Scientist: The target is Killer protein, from Gammaproteobacteria: MRLPLHHRLRSSKTLGKEQNDKSIKHKRLKKFAETGSMAGLPAQFESRLKMILTALHTATNLQDMMDIPALRCHPLKGDRTGEYAVEVNGNWRVTFKIDEPNTFDVNLEDYH

The starting binder is an antibody Fv, numbered sequentially along each chain: VH: EVTLKESGPALVKPTQTLTLTCTFSGFSLDEVFVIVGWIRQPPGKALEWLANIWDKDRKFYNPSLKNRLTISKDTSKNQVVLTMTNMDPVDTATYYCARAYDTAFDVWGQGTMVTVSS VL: DIQMTQSPSSLSASVGDRVTITCLASEDILDFLAWYQQKPGKAPKLLIYAADSLQSGVPSRFSGSGSGTDYTLTISSLQPEDFATYYCQQSKGKPWTFGGGTKVEIK

What is the site like?

Colleague: It is mostly helical, with hydrophobic target residues M51, I68, P69 and L71 alongside basic R2, R8, R48, K50 and R72. All structures and binding changes here are computed predictions, not measurements.

Scientist: Do heavy-chain D102W and light-chain D52Y improve binding?

Colleague: No, predicted binding is far worse. In the parent, the best design so far, heavy-chain D102 forms a salt bridge with target R48, and light-chain D52 with R2 and K50. Neutral aromatics cannot form these bridges, which may be why no reliable pose emerges.

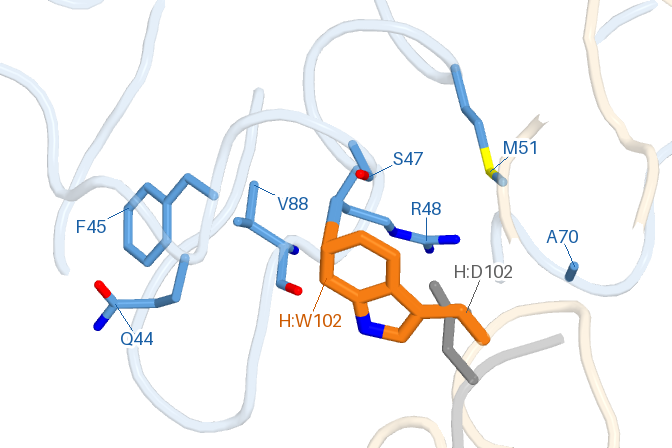
Heavy-chain D102W, old side chain gray and new orange, with target residues including R48 and M51 in blue. Dashes in these pictures mark polar contacts in a single prediction; a bond that most other predictions lack is treated as absent in the text.

Scientist: Imagine heavy-chain D55Y with light-chain D28G, A51R and K92D. How does affinity compare?

Colleague: Much lower, as modelled. The replacements remove heavy-chain D55's charge pairing with target R72, put an acid where light-chain K92 rests on I68, and add an arginine near target R2. Each could hurt, but the new pose is uncertain.

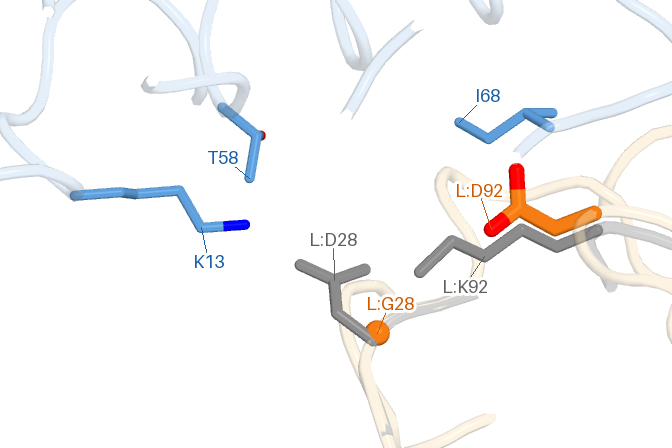
Light-chain K92D and D28G, overlaid on the parent's pose, with target K13, T58 and I68.

Scientist: Up, down, or flat after light-chain S53Q and S91F?

Colleague: Sharply down, in the prediction. Light-chain position 53 loses its hydrogen bond to target S47, and F91 only grazes P69. The heavy-chain bridge to R72 also goes, suggesting that the larger side chains shift the binder.

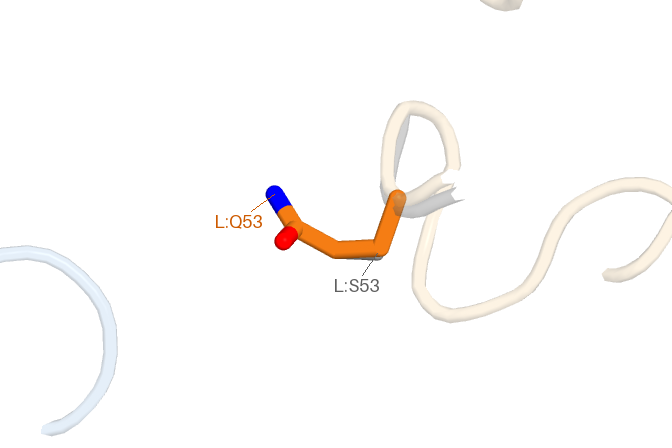
Light-chain S53Q, with the parent overlaid on the new pose and no target residue near enough to draw.

Scientist: Which direction does binding move with heavy-chain F33L and D55Q?

Colleague: Upward, by prediction, so this becomes the parent. The smaller leucine keeps only target N89 from the ring's broad footprint, and Q55 gives up the R72 bridge. However, heavy-chain V32 gains a backbone hydrogen bond to R72 and contact with E87, while heavy-chain T103 reaches M51. The loops may settle better.

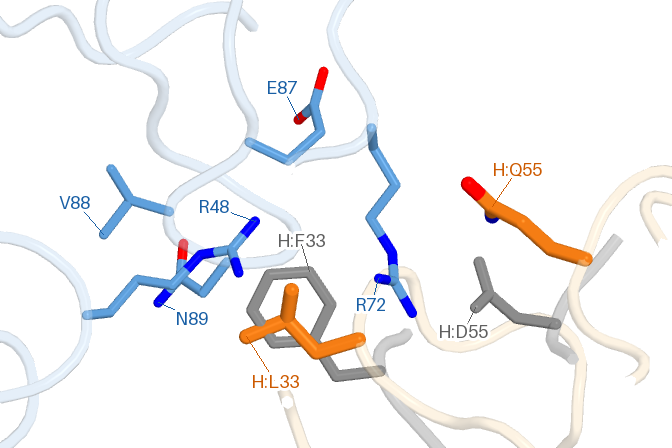
Heavy-chain F33L and D55Q with target R48, R72, E87, V88 and N89.

Scientist: Does heavy-chain W54Y with light-chain D31N, F32L and K92A bind better?

Colleague: No, it is expected to bind far worse, with no dependable pose. In the parent, light-chain D31 pairs with target R2 and R8, F32 covers M51, I68 and L71, and K92 lies against I68. Losing charge and hydrophobic bulk together is plausibly too much.

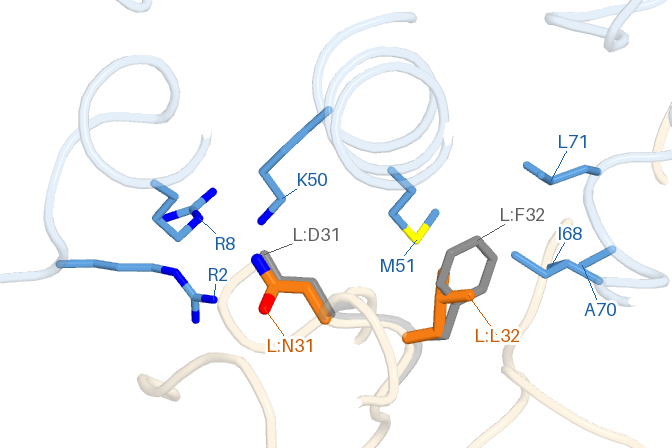
Light-chain F32L and D31N on the parent's pose, with target residues including R2, R8, M51 and I68.

Scientist: Suppose only light-chain L30V and S53Y differ from the parent. How does affinity compare?

Colleague: Predicted affinity is higher, and both are carried forward. Valine keeps target T54 but leaves A55 and T58. Where serine only brushed S47, tyrosine lies across E46, S47 and K50 and hydrogen-bonds to E46. That added surface is a likely contributor, though the replacements come together.

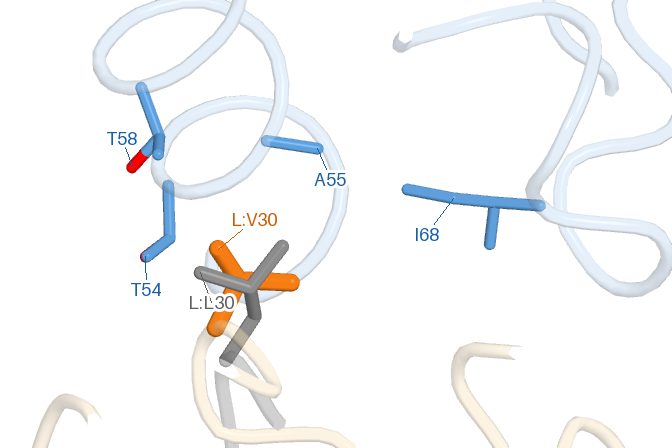
Light-chain L30V with target T54, A55, T58 and I68.

Scientist: Heavy-chain E31D with light-chain D31G, F32L and Y53S: up, down, or flat?

Colleague: Far down, as computed. On the light chain, glycine drops the salt bridge to target K50, leucine holds M51 but loses I68 and L71, and serine surrenders the tyrosine's broad contact. Heavy-chain position 31 has no stable contact either way, so the light-chain losses probably dominate.

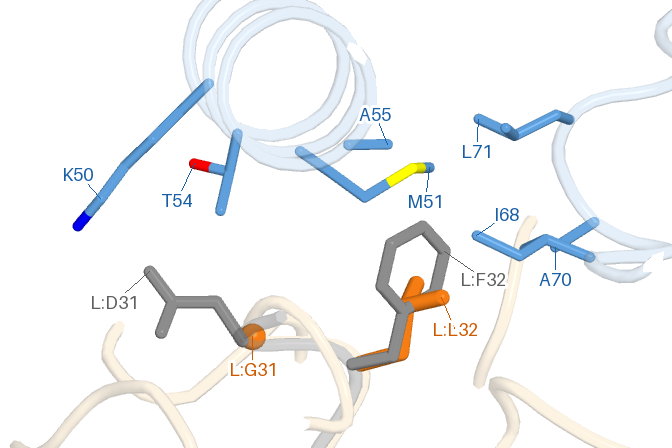
Light-chain F32L and D31G with target residues including K50, M51, I68 and L71.

Scientist: Where does binding go with heavy-chain F60Y and light-chain V30L, F32L and L54W?

Colleague: Downward, in the model. Heavy-chain Y60 keeps target P69, light-chain L30 regains A55 and T58, and light-chain W54 finds no lasting partner. Light-chain L32 again misses I68 and L71, and light-chain A50 loses K50 and M51, suggesting looser packing.

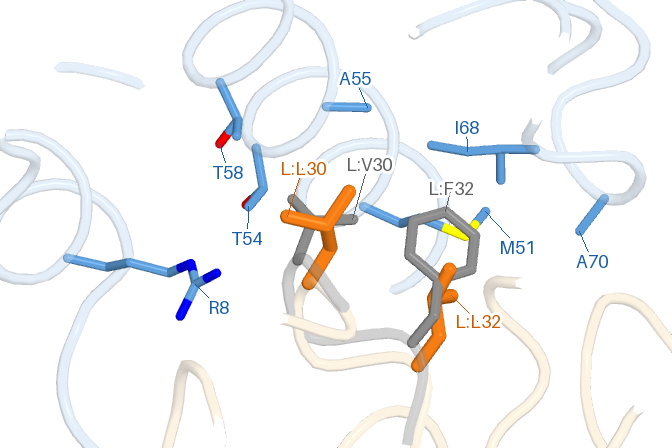
Light-chain V30L and F32L with target residues including M51, T54, T58 and I68.

Scientist: Do light-chain Y53S and K92V help?

Colleague: No, predicted binding falls steeply, and the pose is unresolved. Serine is too small to span target E46, S47 and K50, and valine may not reach I68 as lysine's long chain does.

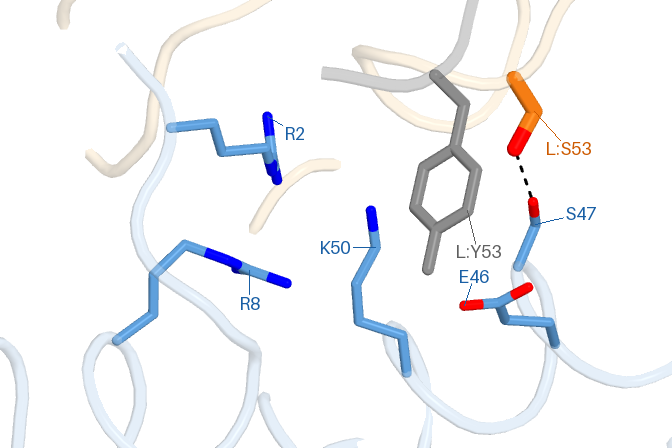
Light-chain Y53S with target R2, R8, E46, S47 and K50.

Scientist: Picture the parent with heavy-chain R58K and D102I. What happens to affinity?

Colleague: It is predicted to be much lower, without a trustworthy pose. R58K keeps its charge at a position that only skims target R72. D102I removes the salt bridge to R48, making it the likelier cause.

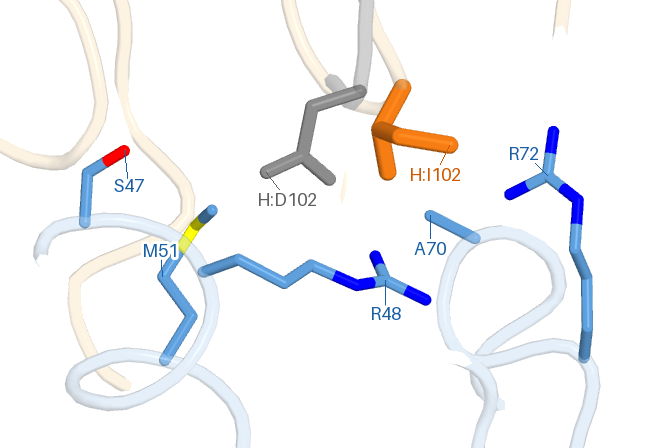
Heavy-chain D102I on the parent's pose, with target residues including R48 and M51.

Scientist: Up, down, or flat for heavy-chain I35V, Q55D and K56M with light-chain D52S?

Colleague: Up, as predicted, giving a new parent. On the heavy chain, restored D55 bridges to target R72 again, W54 regains A70, and R58 hydrogen-bonds to P69's backbone; V35 and M56 make little or no contact. Light-chain S52 forfeits bridges to R2, R8 and K50, so those appear dispensable in this combination.

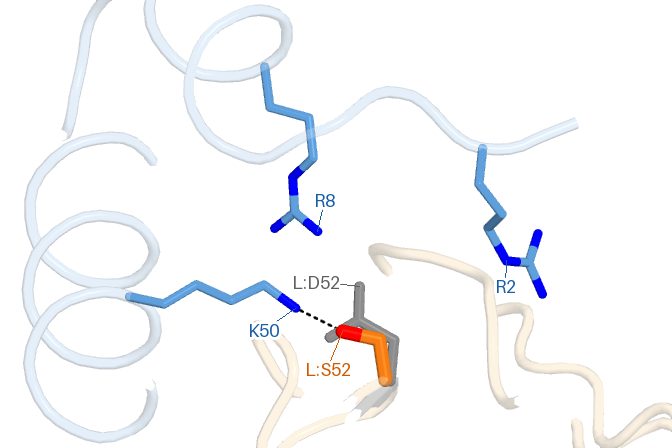
Light-chain D52S with target R2, R8 and K50.

Scientist: Which way do light-chain D31W and K92F move binding?

Colleague: Downward, as modelled. Phenylalanine keeps lysine's contact with target I68. Tryptophan rests on K50 and T54 but loses aspartate's bridges to R8 and K50, so charge may suit this spot better than bulk.

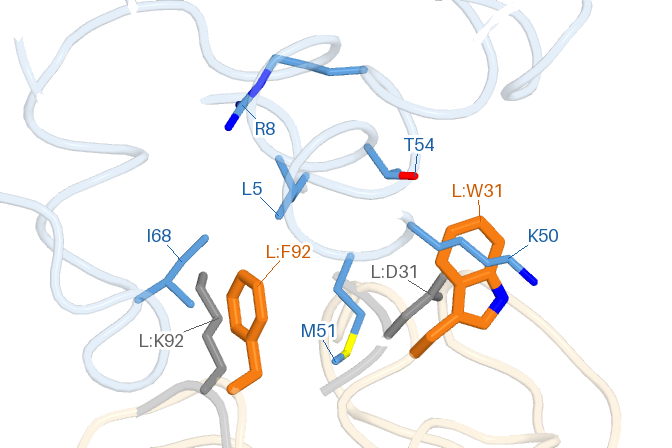
Light-chain D31W and K92F with target residues including R8, K50, T54 and I68.

Scientist: Is binding better with heavy-chain L33K and D102N plus light-chain S52D and Y53L?

Colleague: No, it is computed to be far worse, with no clear pose. The heavy-chain replacements put a positive charge beside target R48 while neutralizing its partner, and light-chain L53 cannot donate tyrosine's hydrogen bond to E46. Any of these could contribute.

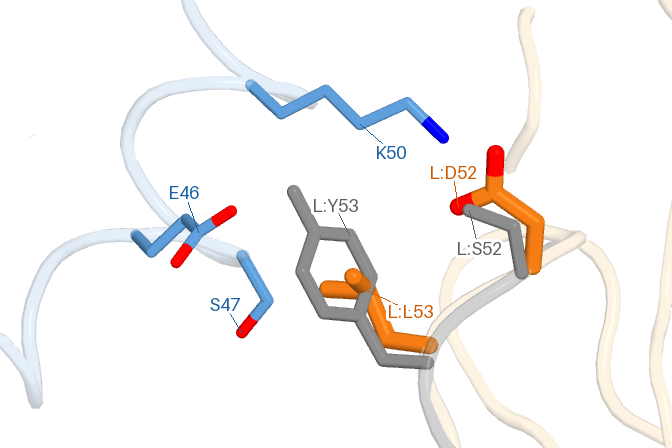
Light-chain Y53L and S52D on the parent's pose, with target E46, S47 and K50.

Scientist: Imagine heavy-chain D55G and T103L. How does affinity compare?

Colleague: Expected affinity is far lower, and the pose is uncertain. Glycine removes the bridge to target R72, but the design with glutamine there did well without it. Extra loop flexibility, or leucine crowding target M51 where threonine fits, may therefore matter.

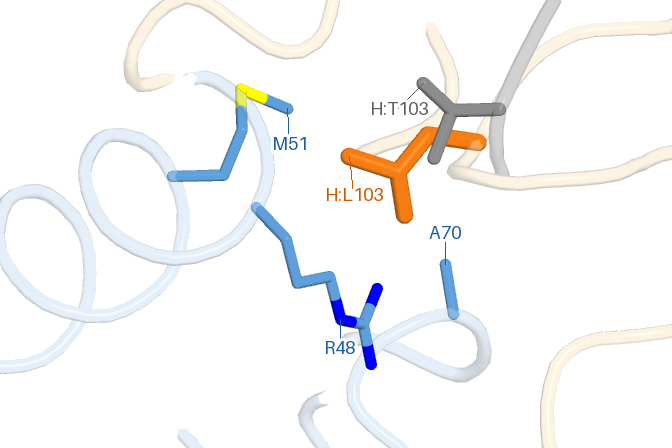
Heavy-chain T103L with target R48, M51 and A70.

Scientist: Which direction for light-chain V30Y and F32Y?

Colleague: Predicted binding moves downward. Light-chain Y30 trades target T54 for I68, while Y32 gains a hydrogen bond to M51's backbone but loses L71. A hydroxyl may fit this hydrophobic patch poorly, though the contacts do not settle the cause.

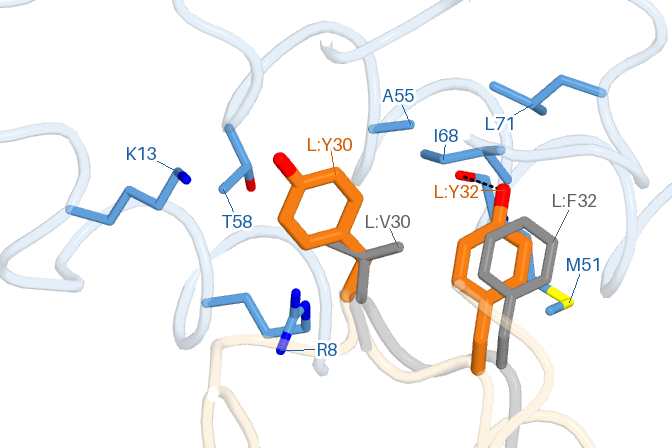
Light-chain V30Y and F32Y with target residues including M51, T58, I68 and L71.

Scientist: Which design is best overall?

Colleague: The one carrying heavy-chain F33L, I35V and K56M with light-chain L30V, D52S and S53Y, predicted to bind far better than the start: VH: EVTLKESGPALVKPTQTLTLTCTFSGFSLDEVLVVVGWIRQPPGKALEWLANIWDMDRKFYNPSLKNRLTISKDTSKNQVVLTMTNMDPVDTATYYCARAYDTAFDVWGQGTMVTVSS VL: DIQMTQSPSSLSASVGDRVTITCLASEDIVDFLAWYQQKPGKAPKLLIYAASYLQSGVPSRFSGSGSGTDYTLTISSLQPEDFATYYCQQSKGKPWTFGGGTKVEIK

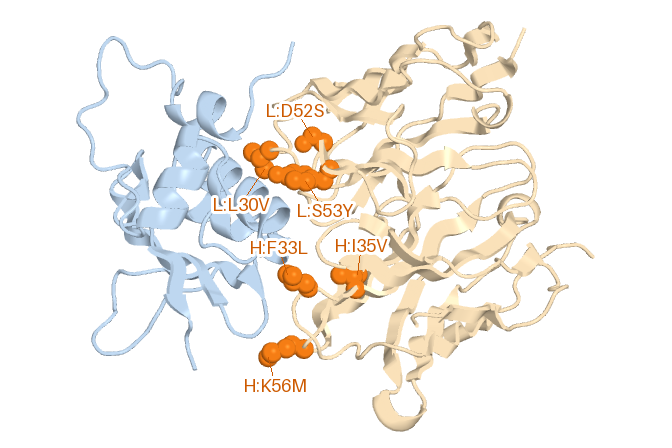
The final complex, target pale blue and binder pale orange, with side chains that differ from the start as orange spheres.

Scientist: What does this target want from a binder?

Colleague: The predictions favor well-placed acids: heavy-chain D102 against target R48, light-chain D31 against R8 and K50, and, less strictly, heavy-chain D55 against R72. They also favor light-chain aromatics, F32 on target M51, I68 and L71, and Y53 across E46, S47 and K50. Light-chain K92's long side chain covers I68, while heavy-chain W54 and F60 cover P69.

They argue against neutralizing heavy-chain D102 or light-chain D31, shrinking those light-chain rings, or replacing light-chain K92. Since every design combines replacements, each preference remains an inference.